An arginine, set in a helix between a nearby lysine and a loop tyrosine, was the most distinctive residue of the site studied on the target, a cytosolic protein from Archaea. The binder was an antibody Fv with a heavy chain (HC) and a light chain (LC). All structures and binding outcomes described here were predicted by computation, and none came from an experiment.

Target sequence: MVDCNQEELKNKCACTYSSCSRRGKCCKCIEYHLSMNELPGCIFAKISKGAERSYNRSFKYFAKLVLDQ

Starting design: VH: EVQLLESGGGLVQPGGSLRLSCAASGFDFDWFLISWVRQAPGKGLEWVSSINDNGGRTVYADSVKGRFTISRDNSKNTLYLQMNSLRAEDTAVYYCARDGNGSDDEDDDEDVWGQGTTVTVSS VL: QAVLTQPASLSASPGASASLTCTLRSGDSIADFDIYWYQQKPGSPPQYLLRYDDDDVKQQGSGVPSRFSGSKDASANAGILLISGLQSEDEADYYCMIKHFAALVFGGGTKLTVL

In silico complex, binder last:
């Protein structure tokens, strides 16, 4: 059984969409974004604050950000 | 030079339809989120709709959901807004706007707006 | 729903400074958002001025004079556009904006008069 603390994950989430119903529910967040060929916002926050706040979540955008580093 | 040029506005009766276009030039269009924003005569700015870089995620203001459809053709560097079931309150200047993409390139990290196209809905 | 409130009008003298406020209501913190500012003169489209999150994460629009600057007042939950050294051509409508997830939220605008 996976022991995940949803309240801790909710507080650690780097996505700026603070009212998102999937906050702290990372498996639901991943499922949602993957269904649209996207990645969760917290992954973009690893690149930069600006990348996360663009709200562009596509695979293509992430690849460009990584390749430009 | 980065440019956005809207077209397709005009006079239409209530219940009618129009399709707006926004032609992009001077930048790599398919790397950007693009939005439609409108301004009714004498009023402030009102967001209408946005679309992500690949076209897969679209969002709409409540006032236009079910009536307006945003789309893009990245091969033609063009953004579209299909407006159906038009109402008098849709009368406005419609702008397309490119958001900055957070890159180190100054040109790519700047908001850019078009000149607008006027839609008038009246009998 | 996220709401940005701006005063409807503001007057200031040439050469003085104007501080335009953009207050975020409804429980969200201004600290979580980039604040975008636009200038609009009559008969013209809005023009992008700048974006501000903090002193390390900000961006000035091309050709926008350095006398335009952004800041935040955390105690007021507000973004601020400071225009120093006011000139007559600064008389315009000014809008703030935030991205609330995928939606854009605009303030109602402030008409700045330079007397």
């Amino acid at each position: 059984m996976v022991d995940c603390n949803q309240e801790e994950l909710k507080n650690k989430c780097a996505c700026t969409y603070s009212s998102c119903s999937r906050r702290g529910k990372c498996c639901k967040c991943i499922e949602y974004h993957l269904s649209m060929n996207e990645l969760p916002g917290c992954i973009f926050a690893k690149i930069s604050k600006g990348a996360e706040r663009s709200y562009n979540r596509s695979f293509k955008y992430f690849a460009k950000l990584v390749l430009d580093q | 030079e980065v440019q956005l040029l809207e077209s397709g506005g005009g006079l239409v009766q209530p219940g009618g339809s129009l399709r707006l276009s926004c032609a992009a030039s001077g930048f790599d269009f398919d790397w950007f989120l693009i939005s439609w924003v409108r301004q009714a005569p004498g009023k402030g700015l009102e967001w209408v709709s946005s679309i992500n870089d690949n076209g897969g995620r679209t969002v709409y203001a409540d006032s236009v959901k079910g009536r307006f459809t945003i789309s893009r053709d990245n091969s033609k560097n063009t953004l579209y807004l299909q407006m159906n079931s038009l109402r008098a309150e849709d009368t406005a200047v419609y702008y397309c706007a490119r958001d900055g993409n957070g890159s180190d390139d100054e040109d790519d990290d700047e908001d850019v707006w078009g000149q607008g196209t006027t839609v008038t809905v009246s009998s | 729903q996220a709401v940005l409130t701006q005063p409807a009008s503001l007057s200031a003298s040439p050469g003085a400074s104007a501080s335009l406020t953009c207050t975020l209501r409804s429980g969200d913190s201004i600290a979580d958002f980039d604040i975008y500012w636009y200038q609009q003169k009559p008969g013209s489209p809005p023009q992008y001025l700048l974006r501000y999150d903090d002193d390390d994460v900000k961006q000035q629009g091309s050709g926008v004079p350095s006398r335009f600057s952004g800041s935040k007042d955390a105690s007021a939950n507000a973004g601020i556009l400071l225009i120093s050294g006011l000139q007559s051509e600064d008389e315009a409508d000014y809008y703030c904006m935030i991205k609330h997830f995928a939606a854009l939220v605009f303030g109602g605008g402030t008409k700045l008069t330079v007397l």

Numbering runs sequentially along each chain, without an antibody scheme. Binder residues carry HC or LC, and unprefixed residues belong to the target. Each variant was built from and compared with the working design, the best one up to that point.

## Trial 1: HC 53 and 57

Following HC D53->S and HC R57->Y, the target was predicted to be bound far worse, and both were discarded. In CDR-H2, HC D53 had hydrogen-bonded to N56 and S58, while HC R57 had lain against M36 and E38, formed a salt bridge with E38 and bonded to the Y55 backbone. The variant could not be placed reliably, leaving its contacts unknown. Disruption of this polar network was a plausible cause, though the trial did not separate the substitutions.

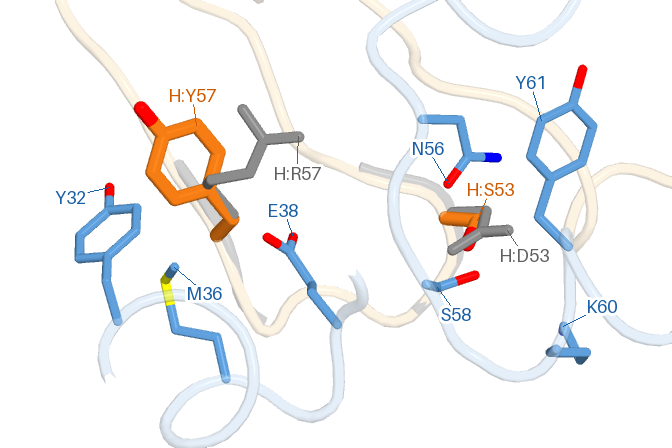
HC D53->S and HC R57->Y, overlaid on the earlier pose near M36, E38, N56 and S58, with old side chains gray, new ones orange and target residues blue. Only one of the repeated predictions is pictured each time, with dashes for its possible hydrogen bonds; a bond that most other predictions lack is treated as absent in the text.

## Trial 2: LC 33

The LC F33->L variant was modelled as neither a stronger nor a weaker binder and was not kept. The CDR-L1 phenylalanine had only grazed R53, and leucine just brushed T16, R53 and Y55. The LC D32 backbone gained a hydrogen bond to R53, without evident benefit.

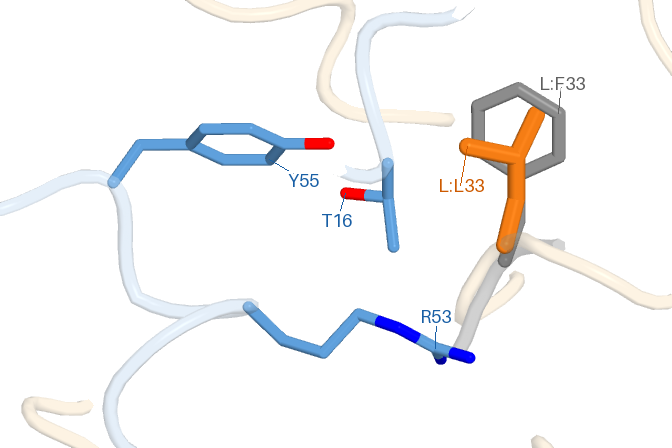
LC F33->L beside T16, R53 and Y55.

## Trial 3: HC 31

The predicted interaction was essentially unaffected by HC W31->E, so tryptophan stayed. Its ring, in CDR-H1, had rested on K60 and K64, whereas glutamate formed a salt bridge with K64. HC D108 also paired with K64 and LC K99 bonded to the S54 backbone, while the HC D30 backbone lost its bond to K60. Charge pairing apparently made up for the lost packing.

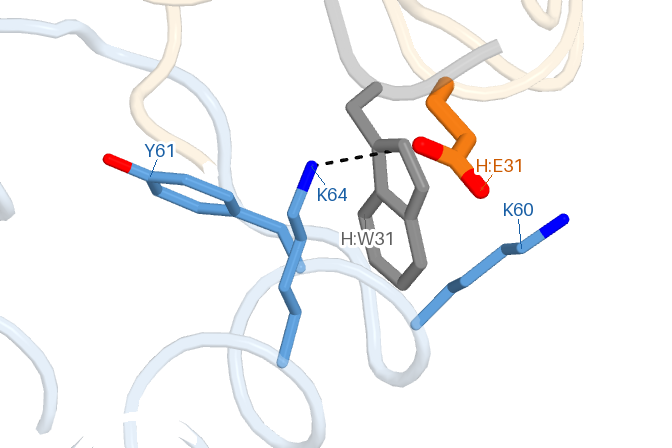
HC W31->E beside K60, Y61 and K64.

## Trial 4: HC 102

For HC G102->P, predicted affinity rose, and the variant became the working design. The CDR-H3 glycine had scarcely reached Y61. Proline packed against G50 and S54, and its backbone took over from that of HC N101 in bonding to Y61. HC N101 gained a hydrogen bond to N56, and HC D108 a salt bridge with K64. Filling space that glycine had left empty against the target helix probably helped.

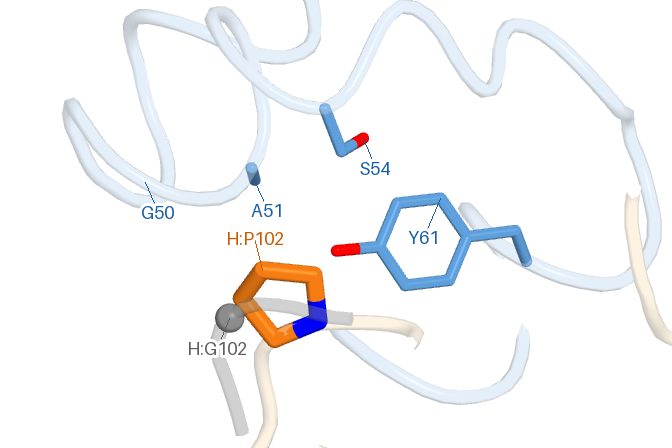
HC G102->P beside G50, A51, S54 and Y61.

## Trial 5: LC 99

LC K99->V brought predicted binding down and was rejected. Both side chains packed against Y55 from CDR-L3. LC A102 gained contact with Y55, while LC D34 no longer packed on R53. That loss, or the removal of a long, charged side chain, may have mattered, but the contacts gave no clear explanation.

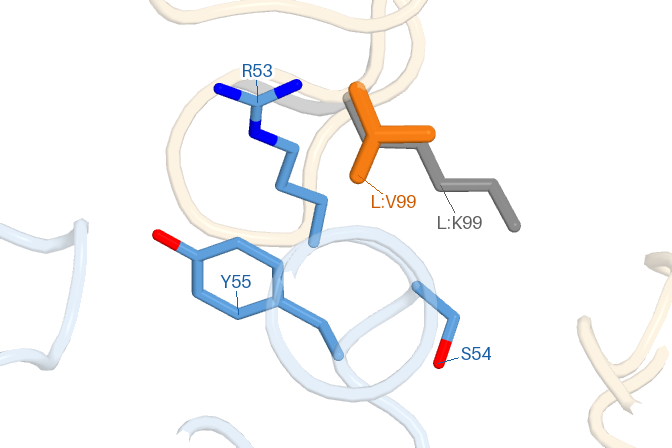
LC K99->V beside R53, S54 and Y55.

## Trial 6: HC 104

Essentially unaltered binding was computed for HC D104->I, which was not adopted. The CDR-H3 aspartate had made only glancing contact with D68, and isoleucine packed against it. Removing an acid near another acid might seem useful, but a hydrocarbon side chain offers a carboxylate no polar partner.

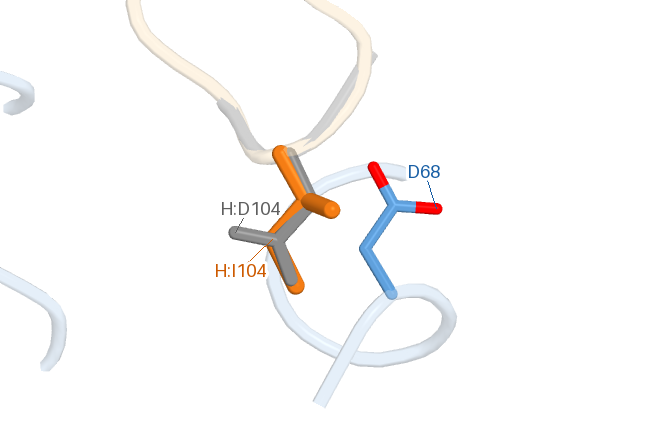
HC D104->I beside D68.

## Trial 7: HC 31

Following HC W31->N, the target was expected to be bound about as well as before, and the working design stood. Asparagine kept the packing on K60 but gave up that on K64. Together with the glutamate variant, this suggested that the position did not require a large aromatic ring.

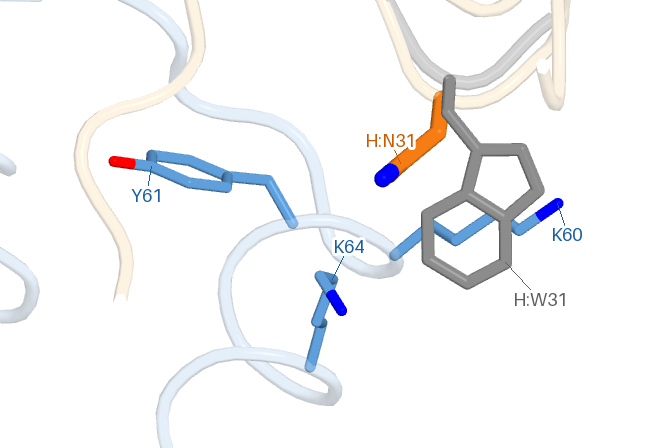
HC W31->N beside K60, Y61 and K64.

## Trial 8: HC 103

The HC S103->N variant was predicted to bind neither more nor less strongly and was set aside. Serine had lain at the fringe of K64, L65 and D68, whereas asparagine hydrogen-bonded to S48 and packed on L65. HC D104 also met S48, and HC D109 replaced HC D108 as the partner of K64. These rearranged CDR-H3 contacts brought no net advantage.

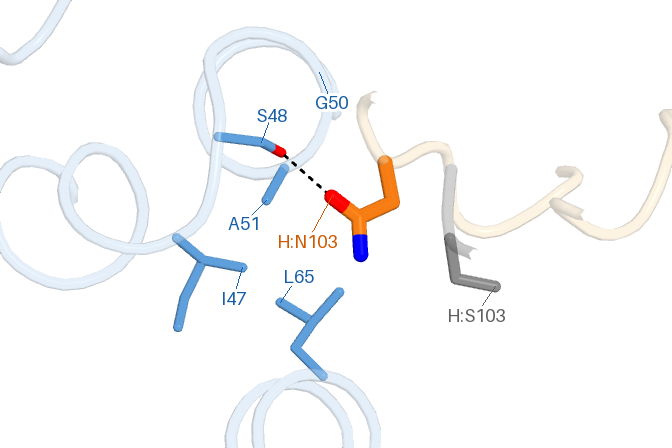
HC S103->N near S48 and L65, with the old binder overlaid on the new pose.

## Trial 9: HC 53 and 101

With HC D53->T and HC N101->L together, the modelled interaction benefited, and both were carried forward. Threonine gave up the aspartate's hydrogen bond to S58 and only skimmed N56 and S58. Leucine exchanged the asparagine's hydrogen bond to N56 for packing and stayed against Y61. HC W31 gained packing on Y61, HC R57 shifted its packing from E38 to Y32, and HC D108 lost its salt bridge with K64. Better nonpolar cover around Y61 could explain the gain, but neither substitution was tested alone.

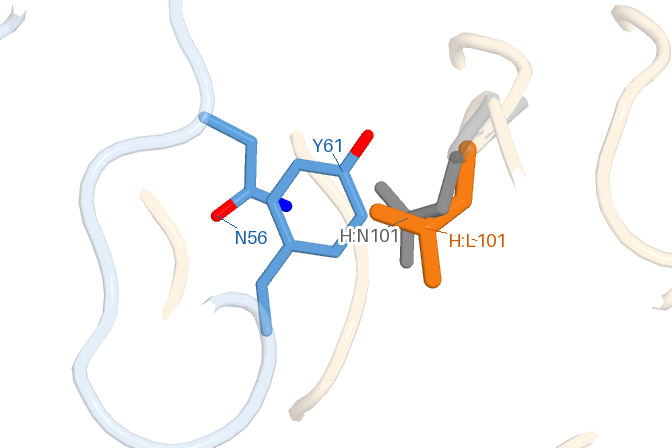
HC N101->L beside N56 and Y61.

## Trial 10: LC 102

For LC A102->P, computed affinity rose, and proline entered the working design. Neither residue made a lasting contact with the target. Elsewhere, the framework residue LC K72 no longer lay near the like-charged R53, and HC R57 lost its packing on Y32. Direct contacts did not explain the gain, although a stiffer CDR-L3 or reduced repulsion might have contributed.

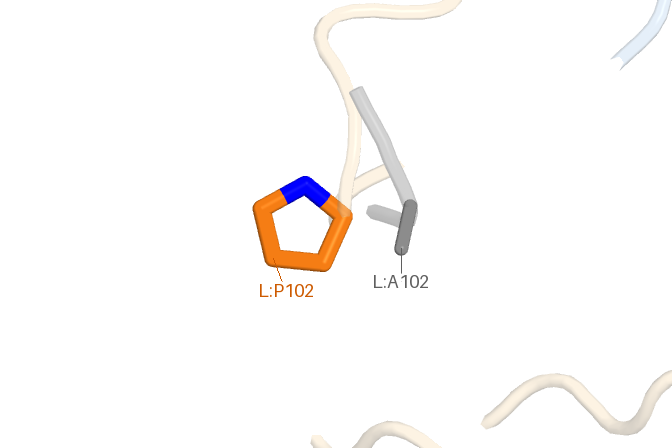
LC A102->P, with no target residue near enough to be drawn.

## Trial 11: HC 33

HC L33->I left predicted binding about flat and was not retained. Leucine had packed against Y55 and N56 from CDR-H1, and its isomer kept only the N56 contact. Reaching Y55 from this position therefore seemed to count for little.

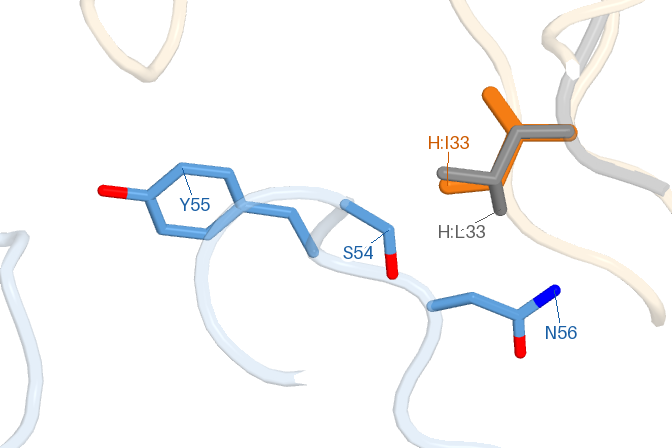
HC L33->I beside S54, Y55 and N56.

## Trial 12: HC 102

Binding computed for HC P102->W was much the same, and proline remained. Tryptophan preserved the G50 packing and the backbone bond to Y61 but lost S54. HC L101 moved from N56 to K64, and HC D105 replaced HC D104 as the acid near D68. The tolerance of such different residues suggested that their shared contacts mattered more than proline's rigidity.

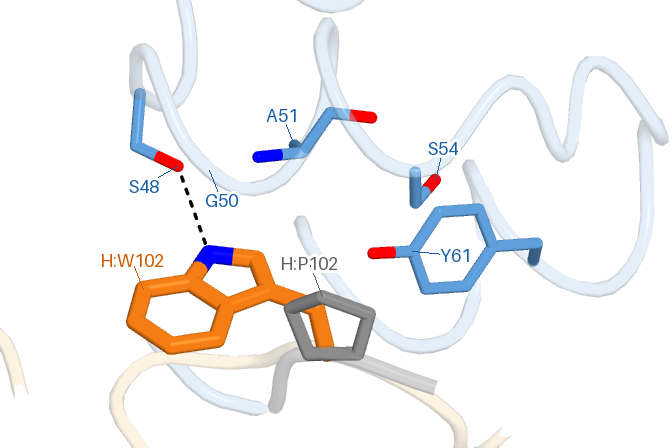
HC P102->W beside G50, S54 and Y61.

## Trial 13: HC 103 and LC 34

Following HC S103->Q and LC D34->Y, the target was predicted to be bound less well, and neither was kept. Glutamine packed on K64, which serine had hardly touched, and HC D104 no longer sat near D68. In CDR-L1, tyrosine packed on G50 but forfeited the aspartate's salt bridge with R53. Losing that charge pair was the likelier cause, although the paired substitutions left this unproven.

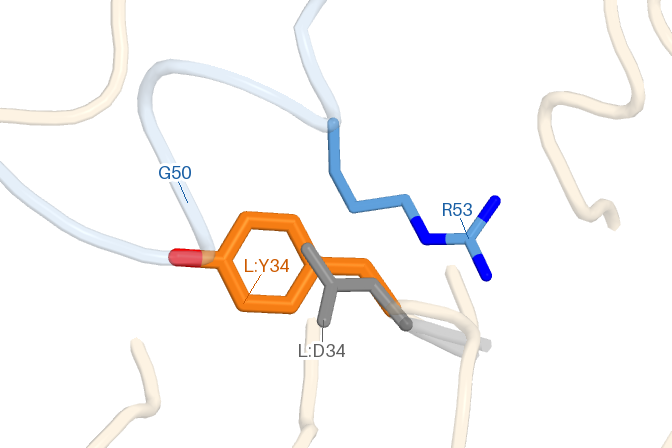
LC D34->Y beside G50 and R53.

## Trial 14: HC 32 and 105

The variant carrying HC F32->I and HC D105->G was modelled as the weaker binder and was dropped. Both residues at HC 32 only grazed N56, and glycine lost the aspartate's faint contact with K64. HC T53 gained packing on S58 and LC K99 on Y55, while HC L101 left N56 and HC D104 left the vicinity of D68. These mixed shifts did not account for the result. Poorer support for CDR-H1 or a looser CDR-H3 was possible.

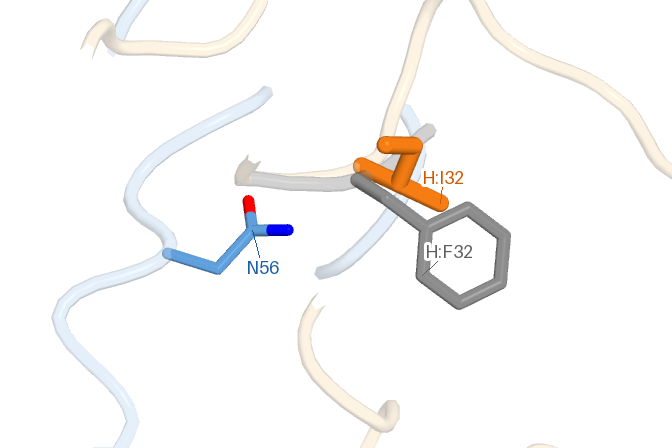
HC F32->I beside N56.

## Trial 15: HC 54

The computed interaction was largely unaffected by HC N54->T, and asparagine stayed. Its hydrogen bond from CDR-H2 to the M36 backbone gave way to a marginal contact, while HC T53 gained packing on S58. The bond seemed either to contribute little or to be offset by that packing.

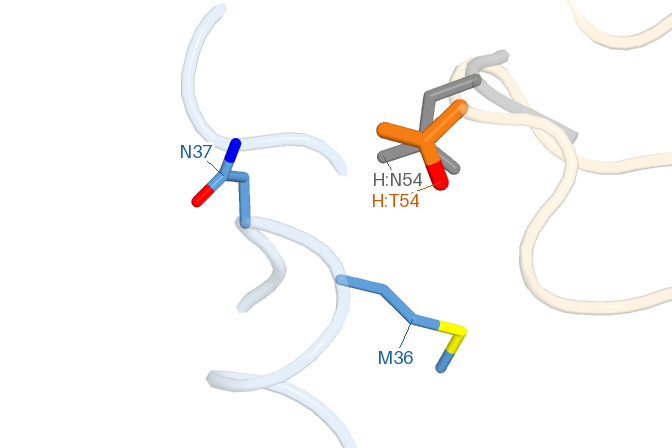
HC N54->T beside M36 and N37.

## Trial 16: HC 102 and LC 53

For HC P102->L with LC D53->E, predicted affinity fell, and the pair was rejected. Leucine, like tryptophan, kept G50 and the backbone bond to Y61 but lost S54, and HC L101 again moved from N56 to K64. In CDR-L2, aspartate had formed salt bridges with K49 and R53, whereas glutamate scarcely met K49. Because similar HC changes had been tolerated, suspicion fell on the longer acid, which kept the charge but apparently not the geometry. Its effect was not isolated.

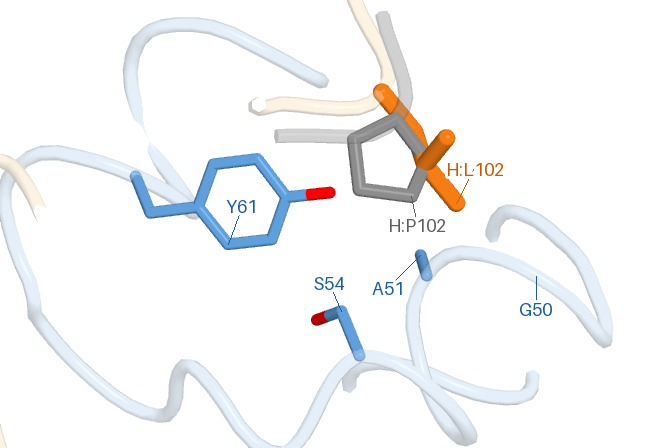
HC P102->L beside G50, A51, S54 and Y61.

## Trial 17: HC 108

HC D108->F left modelled binding roughly level and was not adopted. The CDR-H3 aspartate had no persistent target contact in the working design, and phenylalanine packed on K64. As at HC 31, changing the contacts with this lysine appeared to matter little.

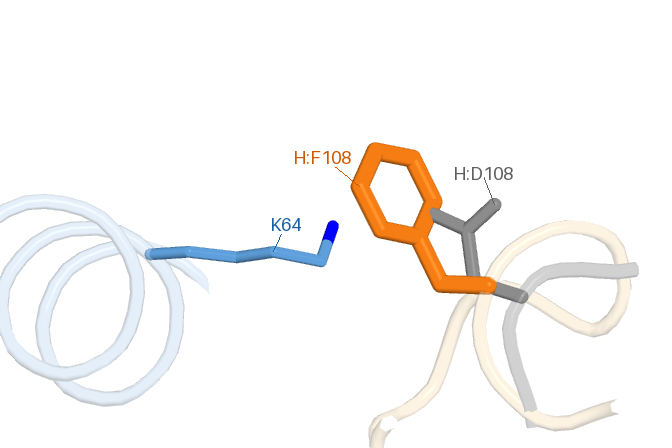
HC D108->F beside K64.

## The resulting design

The best design overall was that of trial 10, carrying HC D53->T, HC N101->L, HC G102->P and LC A102->P. It was predicted to bind far better than the starting design, and its interface was modelled with confidence.

Final design: VH: EVQLLESGGGLVQPGGSLRLSCAASGFDFDWFLISWVRQAPGKGLEWVSSINTNGGRTVYADSVKGRFTISRDNSKNTLYLQMNSLRAEDTAVYYCARDGLPSDDEDDDEDVWGQGTTVTVSS VL: QAVLTQPASLSASPGASASLTCTLRSGDSIADFDIYWYQQKPGSPPQYLLRYDDDDVKQQGSGVPSRFSGSKDASANAGILLISGLQSEDEADYYCMIKHFPALVFGGGTKLTVL

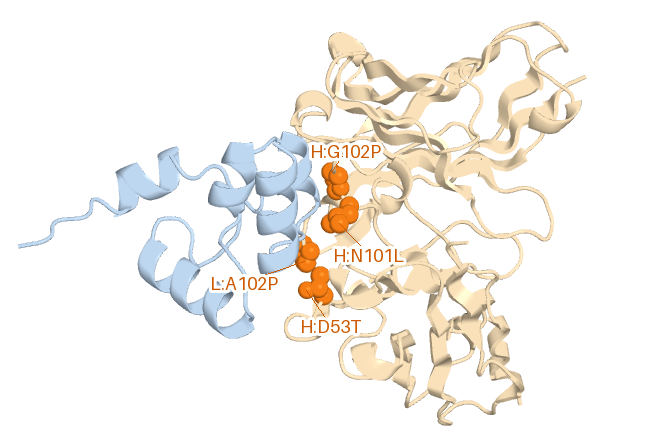
The whole final complex, with the target pale blue, the binder pale orange and side chains that differ from the start as orange spheres.

The predictions favored a packed center flanked by complementary charges. In the center, they favored a side chain at HC 102 that reached G50 while the backbone bonded to Y61, with proline and tryptophan serving about equally. Nonpolar HC L101 against N56 and Y61 was favored in combination with HC T53. In CDR-L3, proline was preferred to alanine at LC 102 and lysine to valine at LC 99. Aromatic LC F101 covered Y17 and Y55 but was never varied.

On the flanks, the favored designs met K49 and R53 with short acids at LC 34, LC 53 and LC 54, and met E38 with HC R57 and HC N52. Variants that replaced LC D34, LC D53 or HC R57 were all predicted to bind worse, though each carried a second substitution. The predictions thus argued against disturbing those salt bridges, even with a longer acid, and against combining HC F32->I with HC D105->G. They showed no reward for added contacts around K64, L65 and D68.